# Mutations in a nanobody against phenylalanyl-tRNA synthetase subunit alpha

Our target was phenylalanyl-tRNA synthetase subunit alpha from Bacillales, possibly a single domain of it. The site was a mostly helical surface, where hydrophobic side chains lay among lysines and acidic residues.

Here is the target: MYFENTNLENLTADQELIVSIMKKHGLECDGGWDYERMTFDKRFDTREGRYYLRVFAYAISGDVGAHDAILTLMKPALGKYYYPHGVEYGDDEVYPAHLVKKCEEILKKVKLELDQFAIEPINKNNFEPVDAH

And here is the starting nanobody: DVQLVESGGGLVQPGGSLRLSCAASGFVSSIFLLGWFRQAPGKEREFIGAILWSSGGTFYAVSVKGRFTISRDNSKNTLYLQMNSLRPEDTAVYYCAAILDDTDLDGPVIYWGQGTLVTVSS

Numbering runs sequentially along each chain, rather than by an antibody scheme. Nothing here was measured: the structures were computed, and every outcome was inferred from them. We compared each variant with the baseline, the best design up to that point.

## I99N

Of the baseline and the I99N variant, the better predicted binder was the baseline, by far. In the binder's CDR3, I99 had rested against target E113 and F117; with asparagine, no reliable binding pose emerged. A polar amide was probably a poor substitute for hydrocarbon beside an aromatic ring.

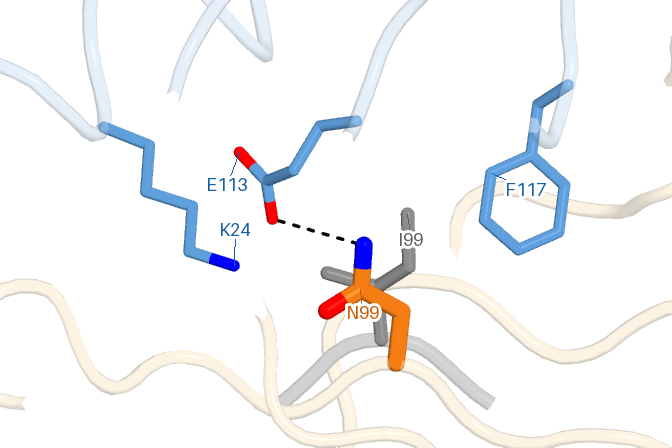
I99N near target K24, E113 and F117, with the old side chain gray, the new one orange and target residues blue. Throughout, dashed lines are the polar contacts of just the one model drawn; the discussion ignores those that don't recur across predictions.

## L33N

Versus the baseline, L33N was predicted to bind worse. The CDR1 leucine had also touched target F117, and the variant could not be placed with confidence. That ring seemed to prefer nonpolar company on this side too, so leucine stayed.

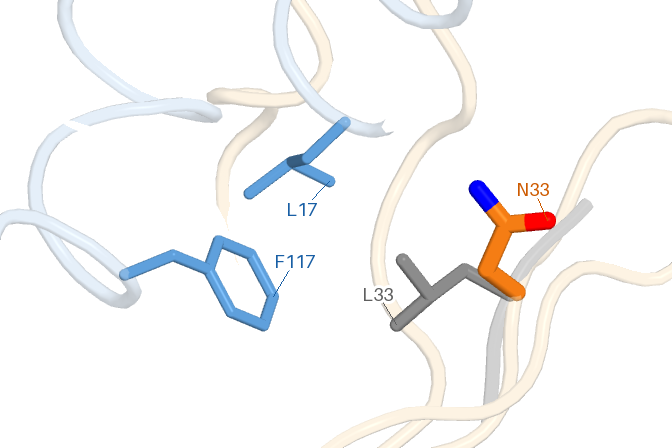
L33N laid onto the baseline's pose, with target L17 and F117.

## F32T and V109D

With F32T and V109D in place, modelled binding was far worse than the baseline's. F32 in CDR1 had covered target S20, I21 and K24, while V109 in CDR3 had met target L112 and E113. No dependable pose remained. Two hydrophobic contacts had turned polar at once, so we could not assign blame, and neither mutation was kept.

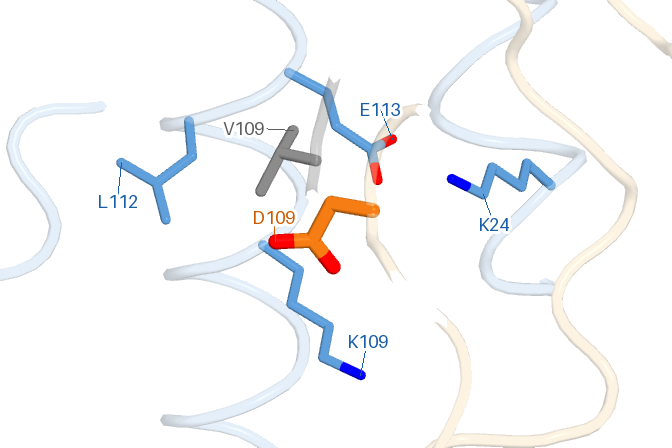
V109D with target K24, K109, L112 and E113.

## F59W

Once F59W was introduced, the nanobody was expected to bind about as before. Tryptophan at this CDR2 position lay against target D14 and L17, just as phenylalanine had, while binder T103 lost its contact with target H25. The larger ring found no new partner, and the baseline stood.

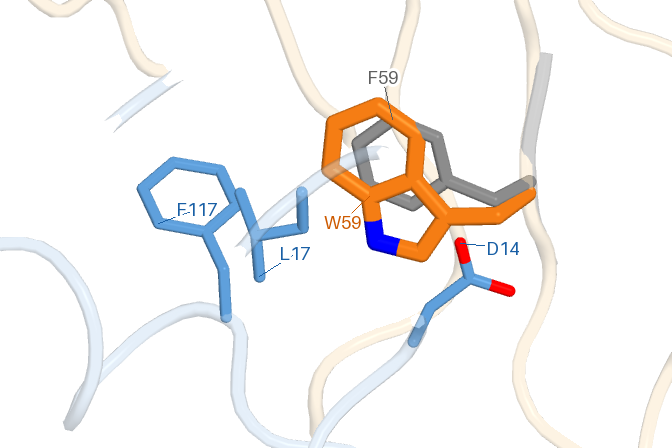
F59W with target D14, L17 and F117.

## L33Y

Between the baseline and L33Y, the prediction strongly favored the baseline. Leucine's contact with target F117 gave way to an uncertain pose. Aromatic rings often pair well, but here tyrosine may have brought too much bulk, or a hydroxyl with no partner.

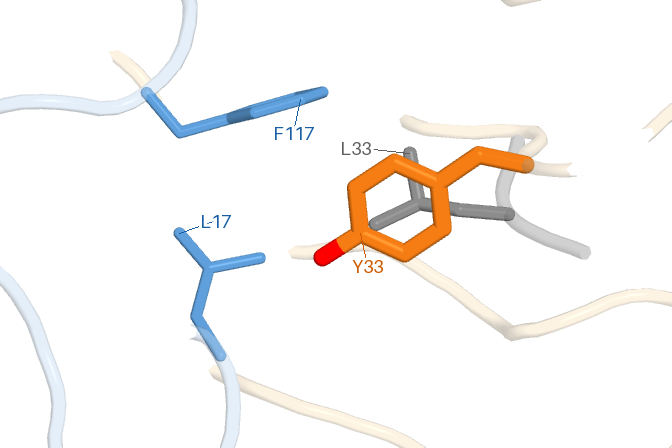
L33Y with target L17 and F117.

## F32K

Compared with the baseline, F32K was predicted to bind far worse. The ring that had spanned target S20, I21 and K24 was gone, and the model settled on no clear arrangement. A positive charge plausibly sat badly beside the target's hydrophobic I21 and positive K24.

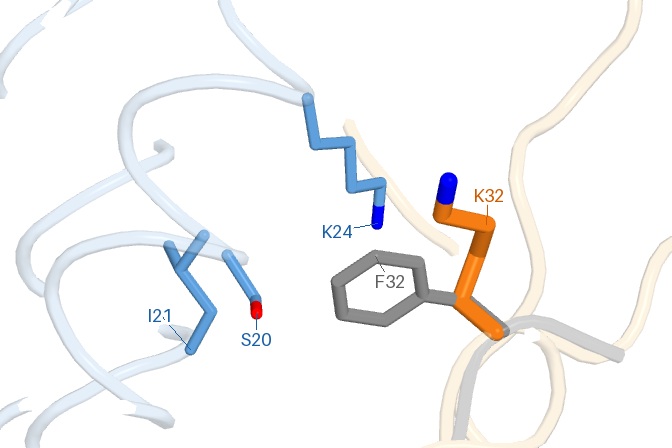
F32K laid onto the baseline's pose, with target S20, I21 and K24.

## L33I and D101G

With L33I and D101G in place, predicted engagement fell far below the baseline's. L33 had contacted target F117, whereas D101 in CDR3 had only grazed target K24. The variant had no trustworthy pose. Isoleucine's branch near the backbone may have fitted poorly, or glycine may have loosened the loop; this pair could not tell us which.

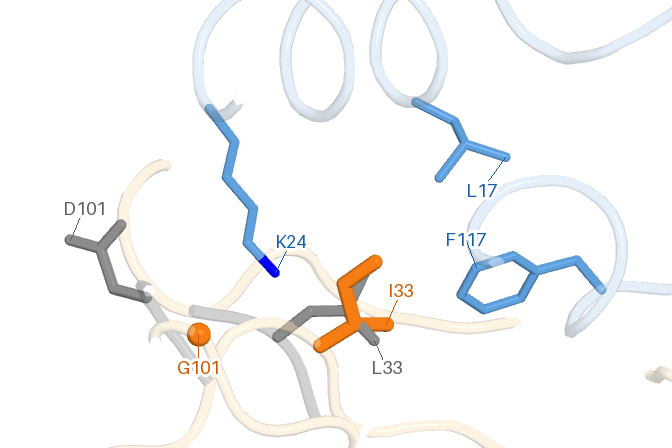
L33I and D101G with target L17, K24 and F117.

## F32W and L52R

Once F32W and L52R were made, computed binding stayed about the same. The pose, however, changed. Binder position 32 left target I21 and K24, kept S20, and now lay against E16 and L17, hydrogen bonding to E16. In CDR2, L52 had touched target E16 and S20; arginine instead formed a salt bridge with target D14 and leaned on target D68, hydrogen bonding to its backbone. This more polar arrangement brought no clear advantage, so the baseline remained.

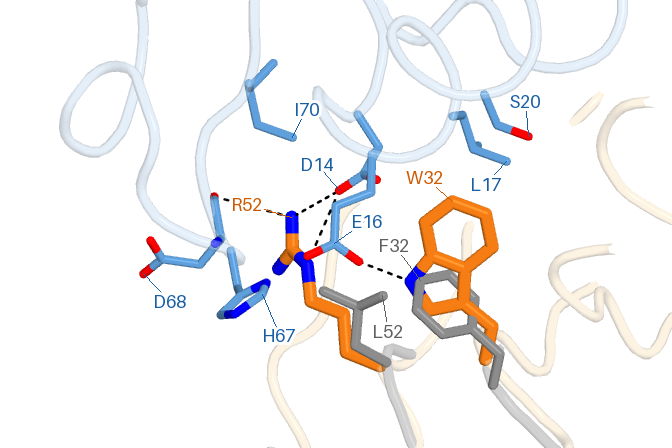
F32W and L52R, the old binder laid onto the new pose, with target D14, E16, L17, S20, H67, D68 and I70.

## L100D and V109F

Of the baseline and the variant carrying L100D and V109F, the baseline was the better predicted binder. Position 100 in CDR3 kept its hydrogen bond to target K24, which ran through the backbone. Phenylalanine at binder position 109 lost valine's contacts with target L112 and E113 and found no stable replacement. That suggested a poor fit, although the new aspartate could also have contributed.

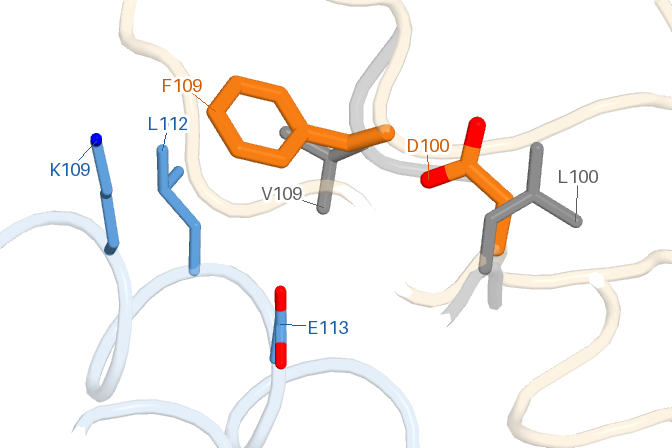
V109F and L100D with target K109, L112 and E113.

## I99Y

Versus the baseline, I99Y bound far worse in the prediction. Where isoleucine had fitted against target E113 and F117, tyrosine left the complex without a convincing pose. Taken with asparagine, this suggested a place for a nonpolar side chain of modest size.

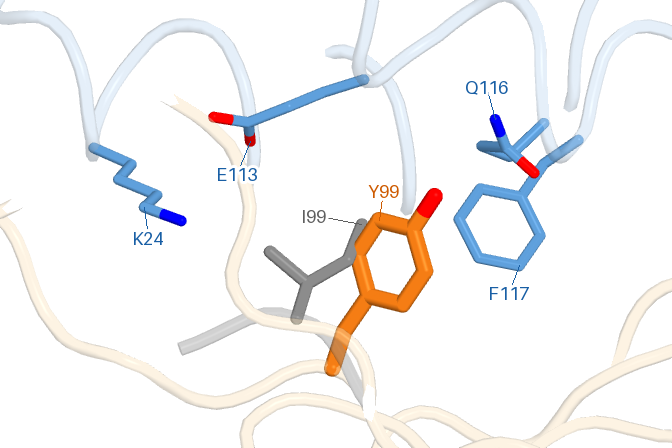
I99Y with target K24, E113, Q116 and F117.

## F59Y and I99V

With F59Y and I99V in place, the target was predicted to be engaged about as well as by the baseline. Valine preserved the contacts with target E113 and F117, while tyrosine traded target D14 and L17 for E16. Binder T103 left target H25, touched K109 and hydrogen bonded to K24 and E113. Gains and losses may have cancelled, and neither mutation was carried forward.

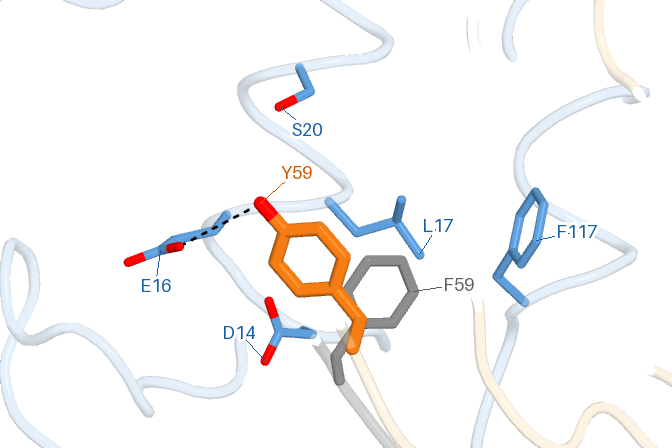
F59Y with target D14, E16, L17, S20 and F117.

## F32W

Once F32W was made alone, the nanobody was expected to bind far more loosely. Phenylalanine's seat on target S20, I21 and K24 gave way to no reliable pose, perhaps because tryptophan was too large. Recall that the same mutation broke even alongside L52R: the arginine apparently compensated by supporting another pose.

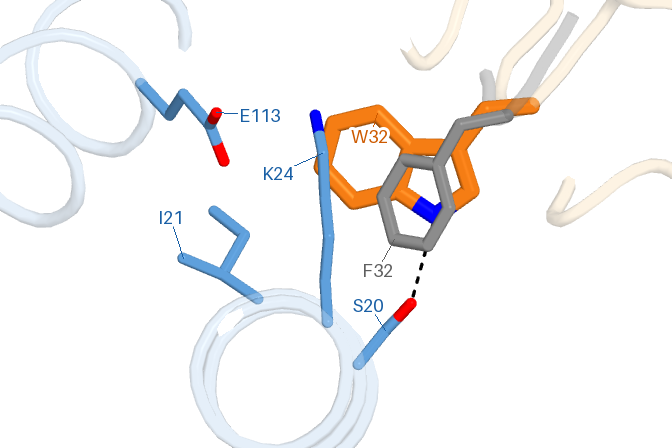
F32W with target S20, I21, K24 and E113.

## I99L

Of the baseline and I99L, the better predicted binder was the variant. Isoleucine had touched target E113 and F117; leucine kept E113 and reached target I21, while binder I110 picked up F117. Moving the branch one carbon outward probably let the side chain span the site while staying nonpolar. I99L became the baseline.

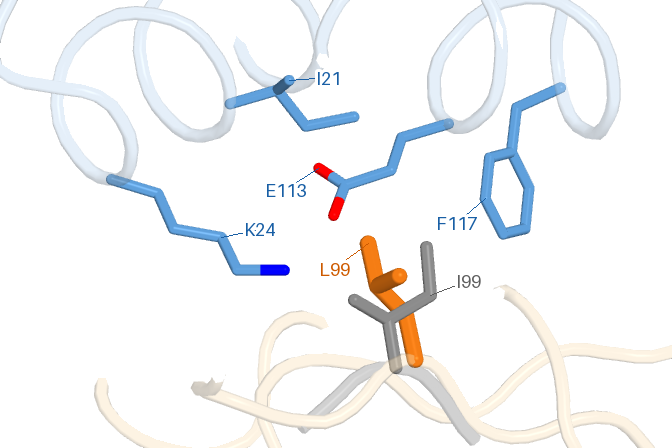
I99L with target I21, K24, E113 and F117.

## D102G

Against this baseline, D102G was predicted to bind about equally well. Aspartate and glycine alike only brushed target K24 and E113, so this CDR3 side chain seemed to contribute little. Binder F37 lost target Q116 and binder L99 lost target I21, without evident cost. The mutation was not kept.

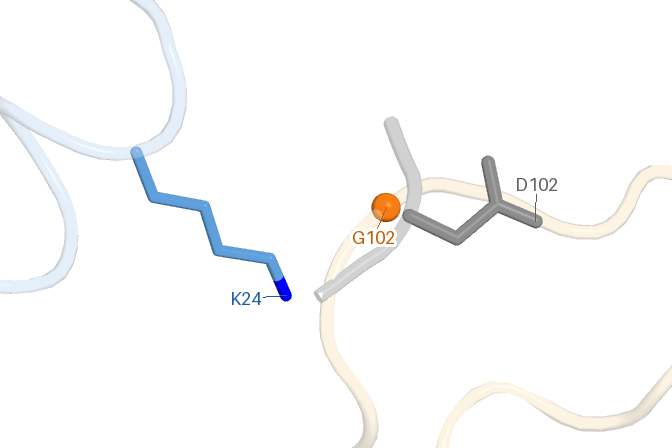
D102G with target K24.

## F32L

With F32L in place, modelled engagement was better than the baseline's. Yet leucine touched only target S20, giving up I21 and K24. Binder L52 also lost target S20, and binder V109 lost target L112. The contacts did not explain the gain, though a smaller hydrophobic group may have been easier to accommodate. F32L joined I99L in the baseline.

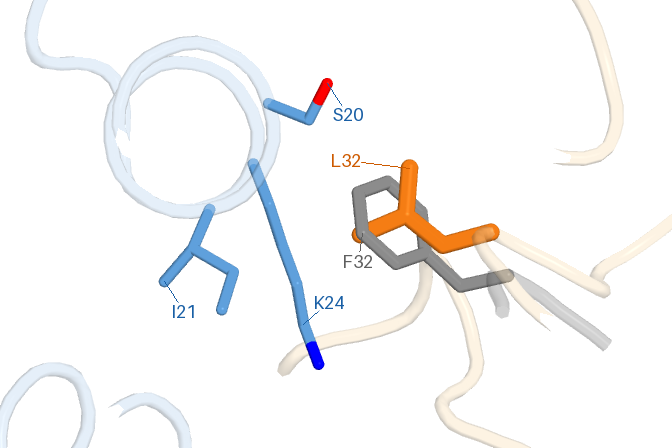
F32L with target S20, I21 and K24.

## G57S and I110G

Once G57S and I110G were introduced, the nanobody was predicted to bind more tightly. In CDR2, glycine had scarcely reached target E16; serine hydrogen bonded to it, as binder S55 now did too. In CDR3, I110 had rested on target Q116 and F117, whereas glycine only skimmed F117. Binder L32 gained target K24 as binder T103 lost it, and the binder's framework F47 moved from target F117 to I119.

A hydroxyl suits a carboxylate, and removing bulk may have let CDR3 settle, but neither mutation was tested alone. Both were kept.

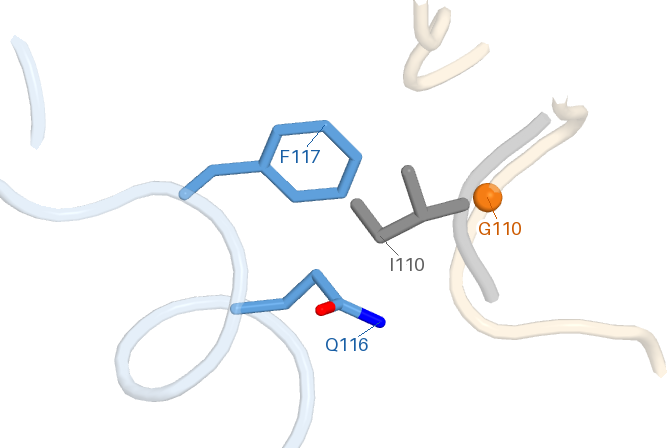
I110G with target Q116 and F117.

## F32L, G57S, I99L and I110G together

The best design carried these four mutations. It was predicted to bind far better than the start, with moderate confidence in the modelled interface.

Here is its sequence: DVQLVESGGGLVQPGGSLRLSCAASGFVSSILLLGWFRQAPGKEREFIGAILWSSGSTFYAVSVKGRFTISRDNSKNTLYLQMNSLRPEDTAVYYCAALLDDTDLDGPVGYWGQGTLVTVSS

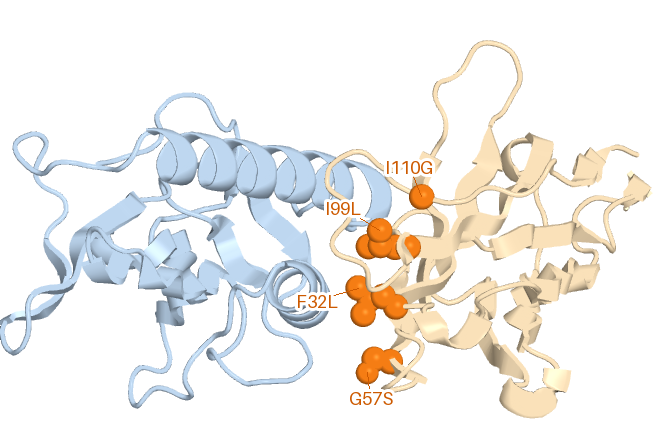
The whole final complex, with the target pale blue, the binder pale orange and side chains that differ from the start as orange spheres.

So what did this target want? The predictions favored a hydrophobic center around target F117, supplied by binder L33, F37, A97 and L99. Leucine did best among the residues tried at binder positions 32, 33 and 99. Nearby, compact V109 covered target L112, E113 and Q116, and an aromatic ring at binder position 59 lay over target L17, with no benefit from enlarging it.

Around that center, the favored design offered hydrogen bonds: from binder S55 and S57 to target E16, and from the CDR3 backbone to target K24 and K109.

The predictions argued against polar or charged side chains and oversized rings at binder positions 32, 33 and 99; tryptophan at 32 was tolerated only with L52R, in another pose. Isoleucine at 33 and aspartate or phenylalanine at 109 also deserved caution, though each was tried only in a pair. Above all, the predictions favored medium-sized nonpolar side chains whose shapes matched the target's helices.